Interviewer: The surface this nanobody covers combines proline-rich loop and neighbouring helices on the probable Fe(2+)-trafficking protein of Polaromonas sp.

The target is: MARMVKCIKLGREAEGLDFPPYPGPLGKRLWEEVSKEAWADWMKQQTMLVNENRLNLADARARQYLARQMEKHFFGDGADAVQGYVPPSA

The starting nanobody is: QLQLVESGGGLVQAGGSLRLSCTASGSSYLMGWFRQGPGKEREFVASISVGDGDTYYVDSVKGRFTISRDNAKNTLYLQMNSLKSEDTAVYYCAATQSLWLGQIDHWGKGTRVTVSS

Computed backbone of the complex, before any changes:
């Protein structure tokens, strides 16, 4: 049976993630509140951010930037539209 | 290539205990346990964050199962107490080395746990 969540991004019940996708409270919230469908949309956006900004995923600063973008994407009612990390322009 | 090797499975009577181990050949970011019971799809059981040790459990195992990790040995454990027949499954160790969030990159081959009534 698929695990169902009330997806905060879709505003309806949908199949949830199989695994908390990130450590700590953010990962727990994503696992509880975000659907596979909404996650797939984020994965597309994350791929664009990585490619457009030439992010090195071995770099902790790049990973922290992506985590902040992820949090803003799903829960950004308290986040600034302008992030604190400014990716290099391509 | 990260390799995951599970051990500790076996036959146990209901109410009994088992401890599963999973030794990883390298570093990972998140580790966890999944299980697949007869005729069922694979389901999440528990996970642990390698950095800060935060743990997560599916509701059906809370209070009975404990996930832990020995960072020095790259070994993940699952202590299973008060076992029930519904816990019968092949248990898989799982890990991710990637920040491509929500993806399991590596799976073990599994270790069978059978709980008899």
């Amino acid at each position: 049976m698929a695990r169902m969540v009330k997806c905060i991004k879709l505003g309806r019940e949908a199949e949830g993630l199989d695994f908390p996708p990130y450590p700590g409270p953010l990962g727990k919230r994503l696992w509880e509140e975000v659907s596979k469908e909404a996650w797939a949309d984020w994965m597309k956006q994350q791929t664009m951010l990585v490619n457009e900004n030439r992010l090195n995923l071995a770099d902790a600063r790049a990973r922290q930037y992506l985590a902040r973008q992820m949090e803003k994407h799903f829960f950004g009612d308290g986040a600034d539209a302008v992030q604190g990390y400014v990716p290099p322009s391509a | 290539q990260l390799q995951l090797v599970e051990s500790g499975g076996g036959l146990v009577q209901a109410g009994g205990s088992l401890r599963l181990s999973c030794t990883a050949s390298g570093s990972s970011y998140l580790m966890g346990w999944f299980r697949q019971g007869p005729g069922k799809e694979r389901e999440f059981v528990a996970s642990i964050s390698v950095g800060d040790g935060d743990t997560y459990y599916v509701d059906s195992v809370k209070g009975r199962f404990t996930i832990s990790r020995d960072n020095a040995k790259n070994t993940l454990y699952l202590q299973m107490n008060s076992l029930k027949s519904e816990d019968t499954a092949v248990y898989y160790c799982a890990a991710t080395q990637s920040l491509w969030l929500g993806q399991i990159d590596h799976w073990g081959k599994g270790t069978r746990v059978t709980v008899s009534s």

How are the variants compared?

Designer: Each is set against the current lead, initially the starting design. All structures and binding effects are computed predictions, not measurements. Numbering is sequential along each chain, without an antibody scheme.

Interviewer: Is threonine in place of the binder's Ser47 worth pursuing?

Designer: Not for predicted binding, which stays equally poor. Neither the start nor this variant, with its extra methyl group, settles convincingly on the target.

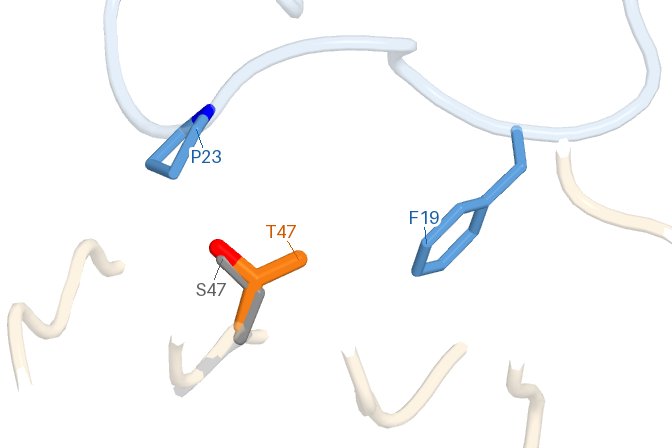
Threonine (orange) in place of Ser47 (gray, overlaid from the old binder), with target Phe19 and Pro23 (blue). Each close-up shows one of several predicted models, with close polar atoms joined by dashes; the discussion ignores those that don't recur across predictions.

Interviewer: Which way does tyrosine in place of Trp100 shift affinity?

Designer: Probably neither way. The smaller aromatic ring leaves the binder's placement just as uncertain, so the start remains the current lead.

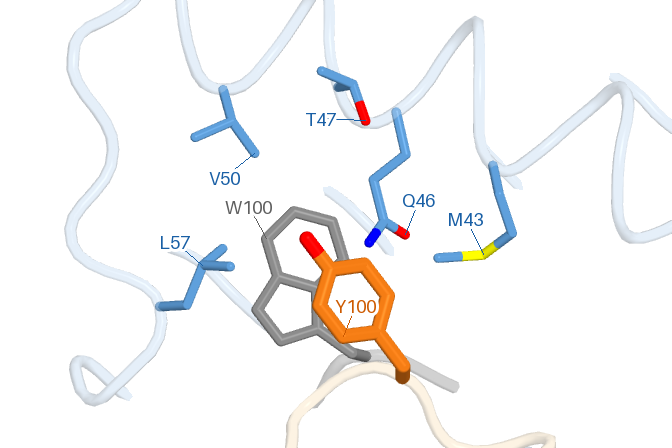
Tyrosine in place of Trp100, with target Met43, Gln46, Thr47, Val50 and Leu57.

Interviewer: A colleague asks about serine in place of Asp54 together with threonine in place of Gly102. Your opinion?

Designer: The pair is predicted to bind far more strongly and becomes the current lead. A well-defined complex now appears. Thr102 rests against target Pro21 and Trp39 and hydrogen-bonds to the latter, while Ser54 grazes target Pro23 and Gly24. Threonine's methyl and hydroxyl plausibly suit that partly polar spot, but this comparison cannot divide the credit.

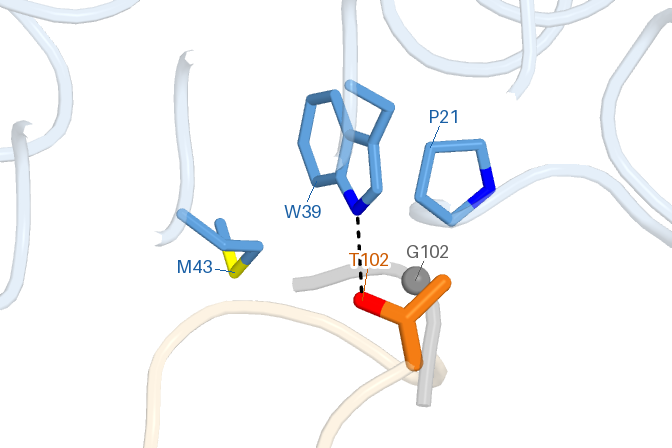
Threonine in place of Gly102, with target Pro21, Trp39 and Met43.

Interviewer: Is methionine in place of Ser54 likely to gain or lose affinity?

Designer: Likely to gain, and it is carried forward. Where serine hardly reaches the loop, methionine lies along target Pro23, Gly24 and Pro25. A flexible, nonpolar chain may suit those proline rings, at least in this version of the binder.

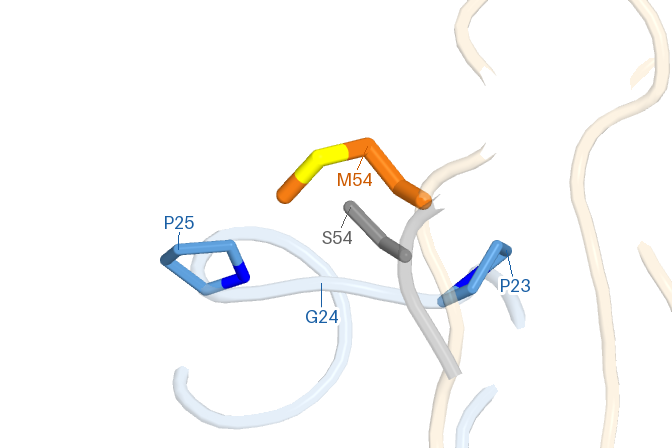
Methionine in place of Ser54, with target Pro23, Gly24 and Pro25.

Interviewer: Would threonine in place of Tyr56 bind better or less well?

Designer: Far less well, by prediction, so tyrosine stays. Its ring lies against target Pro20, Pro23 and Lys28, whereas the threonine variant has no reliable binding position. Threonine is probably too short to span that patch.

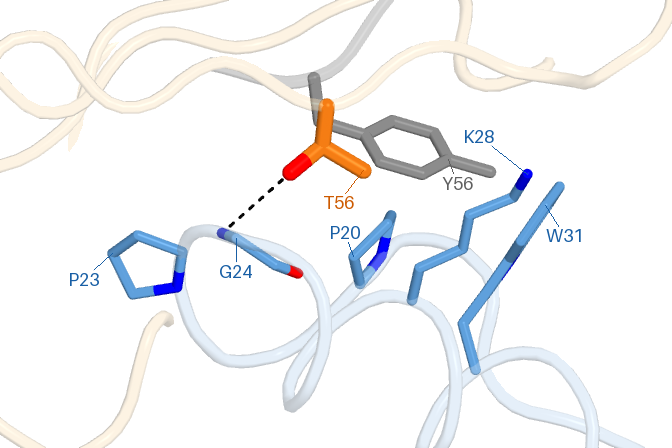
Threonine in place of Tyr56, with target Pro20, Pro23, Lys28 and Trp31.

Interviewer: Is tyrosine in place of Thr55 worth pursuing?

Designer: Not for binding, which is modelled as about unchanged, so Thr55 stays. Both residues make a backbone-to-backbone hydrogen bond with target Gly24, which needs no particular side chain. Contacts elsewhere come and go without evident net effect.

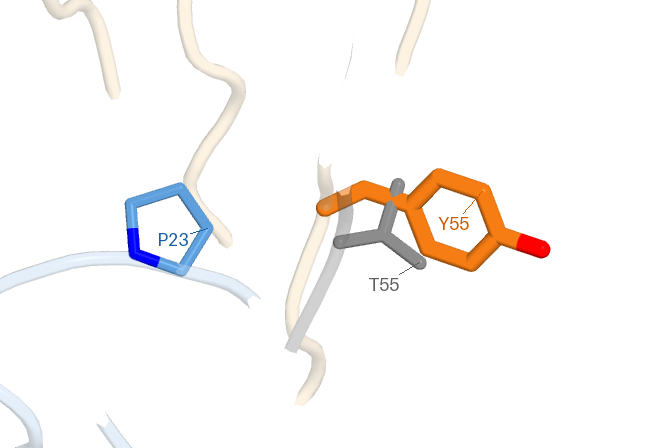
Tyrosine in place of Thr55, with target Pro23.

Interviewer: In which direction does valine in place of Thr55 move affinity?

Designer: Likely neither, and the current lead stands. The backbone bond to target Gly24 survives again, suggesting that threonine's hydroxyl is dispensable. Binder Thr102 and Gln103 lose their packing against target Trp39 and Met43, respectively, at no apparent cost.

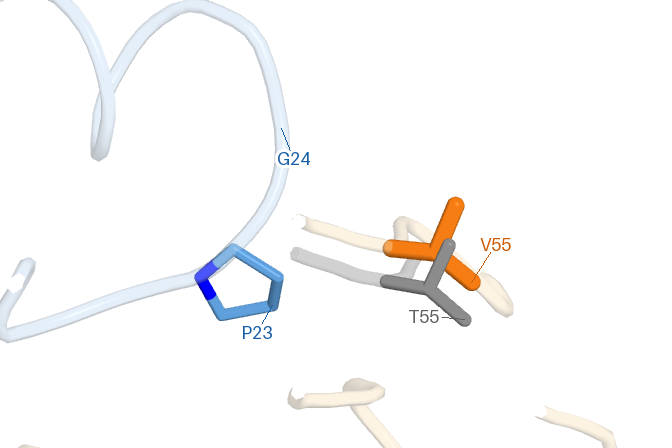
Valine in place of Thr55, with target Pro23 and Gly24.

Interviewer: What should I tell my colleague about methionine in place of Ser49 plus tryptophan in place of Tyr56?

Designer: Expect weaker binding; neither is kept. Position 49 trades a hydrogen bond to target Tyr22 for packing against Tyr22 and Pro23. Tryptophan keeps tyrosine's partners and adds target Trp31. Binder Tyr29 also gains contact with target Tyr22, but binder Leu30 and Phe44 lose loop contacts, and Thr55 loses its backbone bond. The added bulk may displace the loop, though neither replacement can be blamed alone.

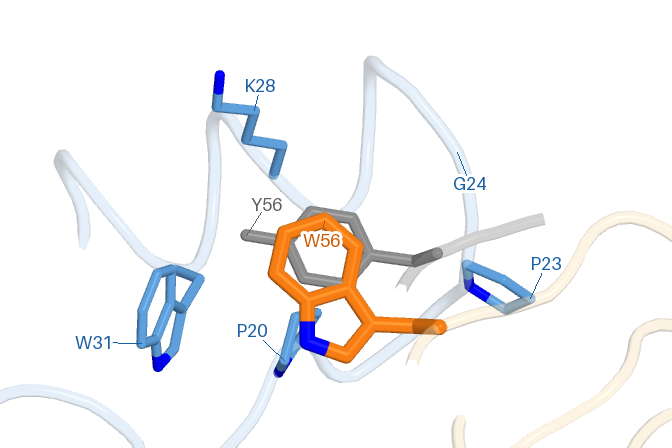
Tryptophan in place of Tyr56, with target Pro20, Pro23, Lys28 and Trp31.

Interviewer: Assess glutamate in place of Ser47: affinity gained or lost?

Designer: Likely lost, so serine stays. Serine only brushes target Pro23, while glutamate presses against both Tyr22 and Pro23. New contacts form elsewhere, but the binder gives up its backbone bond to target Gly24, along with Phe44's contact with target Pro20 and Tyr56's with target Lys28. A longer, charged side chain may fit poorly against this largely nonpolar loop.

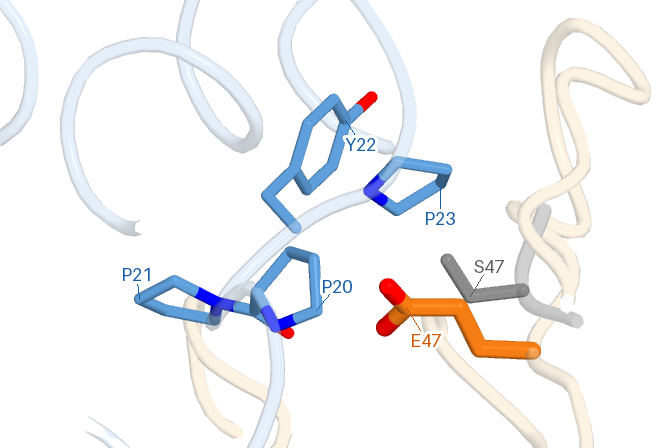
Glutamate in place of Ser47, with target Pro20, Pro21, Tyr22 and Pro23.

Interviewer: Would aspartate in place of Met54, with asparagine in place of Gln103, bind better or less well?

Designer: About as well, the predictions say, and the current lead is retained. Aspartate keeps contact with target Pro23 and Gly24 but misses Pro25, and the shorter asparagine only skims target Met43, where glutamine packs. Together, these losses seem tolerable.

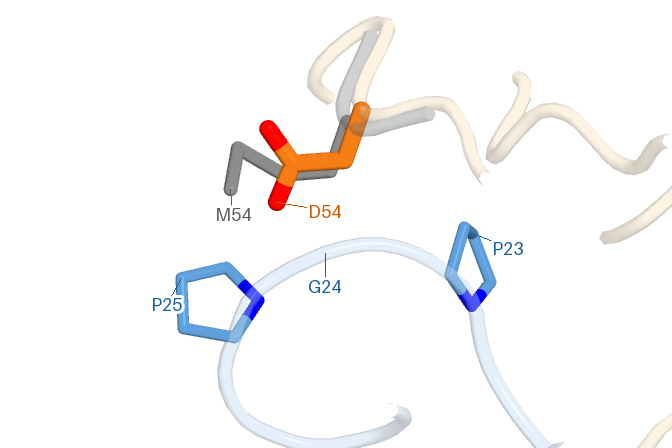
Aspartate in place of Met54, with target Pro23, Gly24 and Pro25.

Interviewer: Is tryptophan in place of Ser49 worth pursuing?

Designer: No, it is predicted to bind far worse. Serine hydrogen-bonds to target Tyr22, but with tryptophan the whole complex becomes uncertain. There is probably no room for a double ring so close to the loop.

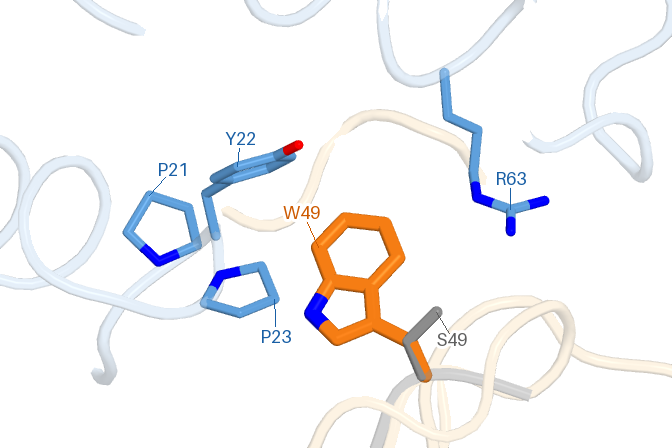
Tryptophan in place of Ser49 (old binder overlaid), with target Pro21, Tyr22, Pro23 and Arg63.

Interviewer: Predict how serine in place of Thr102 shifts affinity.

Designer: Downward, most likely, so threonine stays. Serine preserves the hydrogen bond and packing with target Trp39 but loses Pro21, and binder Leu99 and Trp100 also shed some packing. Threonine's methyl group therefore seems useful, perhaps by helping to seat this binder loop.

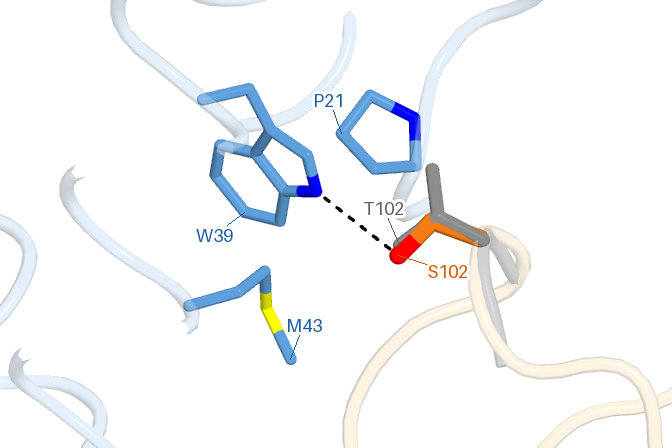
Serine in place of Thr102, with target Pro21, Trp39 and Met43.

Interviewer: My colleague wonders how glycine in place of Ser98 compares. What is your view?

Designer: It is predicted to bind more strongly and becomes the current lead. Serine makes only glancing contact with target Leu57, and glycine has no consistent partner, so the contacts don't explain the gain. Glycine's backbone freedom might let neighbouring residues settle better.

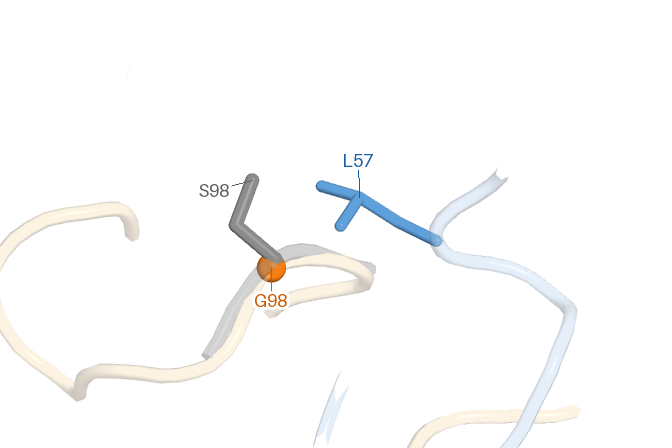
Glycine in place of Ser98, with target Leu57.

Interviewer: Is aspartate in place of Met54, on its own, likely to gain or lose affinity?

Designer: Likely neither, and methionine is retained. Contact with target Pro25 disappears while Pro23 and Gly24 stay covered. Aspartate is the starting residue, so the current lead's advantage appears to lie mainly at positions 98 and 102.

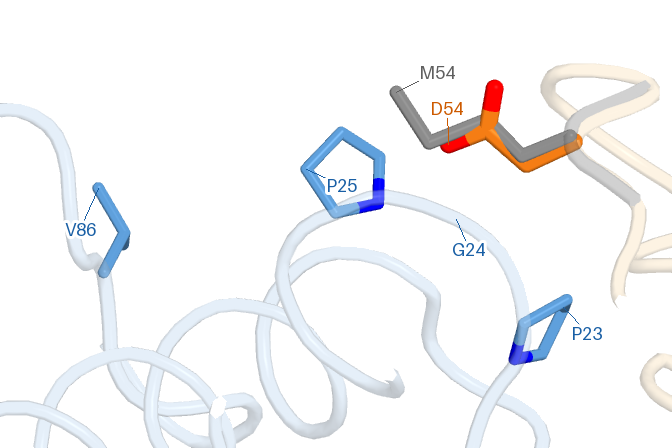
Aspartate in place of Met54, with target Pro23, Gly24, Pro25 and Val86.

Interviewer: Would valine in place of Ser49, with isoleucine in place of Trp100, bind better or less well?

Designer: Far less well, by prediction, and both are dropped. In the current lead, Ser49 sits against target Tyr22 and Pro23. Trp100 nestles among target Tyr22, Trp39, Met43, Ala67 and Met70 and hydrogen-bonds to Gln46. The variant finds no dependable fit. Isoleucine lacks tryptophan's broad ring and hydrogen-bond donor, and valine may crowd the loop; either or both could be responsible.

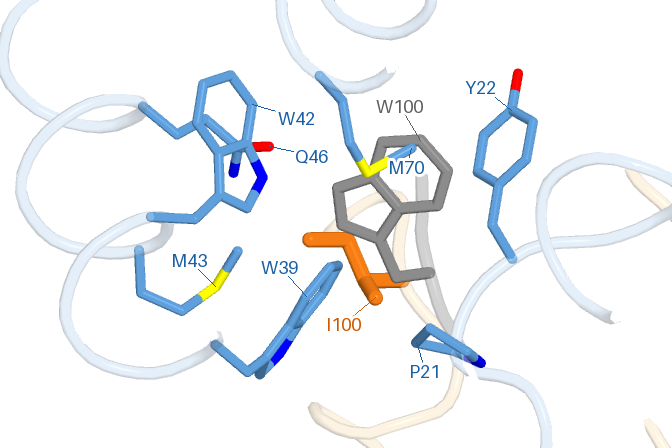
Isoleucine in place of Trp100, with target Tyr22, Trp39, Met43, Gln46 and Met70.

Interviewer: Is serine in place of Met54 worth pursuing?

Designer: Not for binding, which is expected to hold about level, so methionine stays. Serine touches only target Pro23, while binder Ser49 switches from packing against target Tyr22 to hydrogen-bonding with it. Methionine's earlier edge over serine does not recur with Gly98 present, and the contacts offer no clear reason.

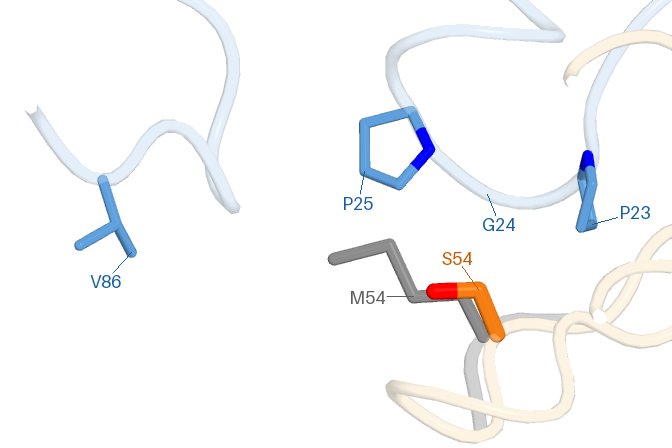
Serine in place of Met54, with target Pro23, Gly24, Pro25 and Val86.

Interviewer: Which design ranks best overall?

Designer: The one with methionine in place of Asp54, glycine in place of Ser98 and threonine in place of Gly102. Its interface is confidently modelled, and its predicted binding is far better than the start's.

Its sequence is: QLQLVESGGGLVQAGGSLRLSCTASGSSYLMGWFRQGPGKEREFVASISVGDGMTYYVDSVKGRFTISRDNAKNTLYLQMNSLKSEDTAVYYCAATQGLWLTQIDHWGKGTRVTVSS

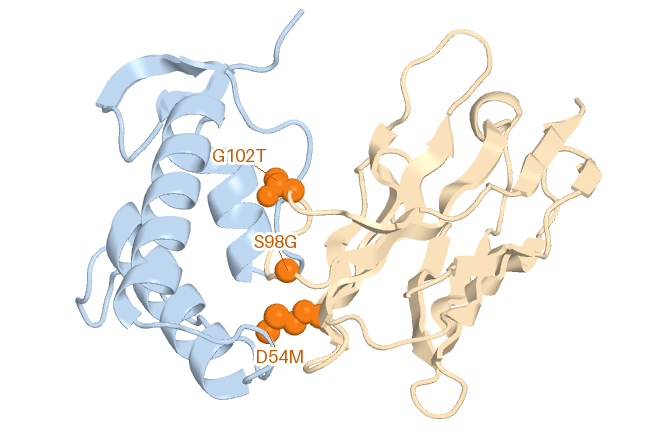
The whole complex, with the target pale blue, the binder pale orange and replaced positions 54, 98 and 102 as orange spheres.

Interviewer: What does this target want from a binder?

Designer: The predictions favor aromatic and nonpolar side chains around the target loop from Phe19 to Gly24. Binder Leu30, Phe34, Phe44, Tyr56 and Leu101 supply them, though of these only Tyr56 is varied here. Backbone hydrogen bonds join binder Thr55 to target Gly24 and binder Leu101 to target Pro21.

On the helices, the favored design sets Trp100 among hydrophobic residues with a bond to target Gln46, supported by binder Tyr29, Leu99 and Gln103. The predictions prefer threonine to serine at 102, beside target Trp39, and glycine to serine at 98. Position 55 tolerates varied side chains, as does 54 in the best design.

They favor keeping 47 and 49 small, and argue against glutamate at 47, tryptophan at 49 or trading the ring at 56 for threonine. Extra contacts from a larger side chain seem to help little when they disturb the binder's hold on the target loop.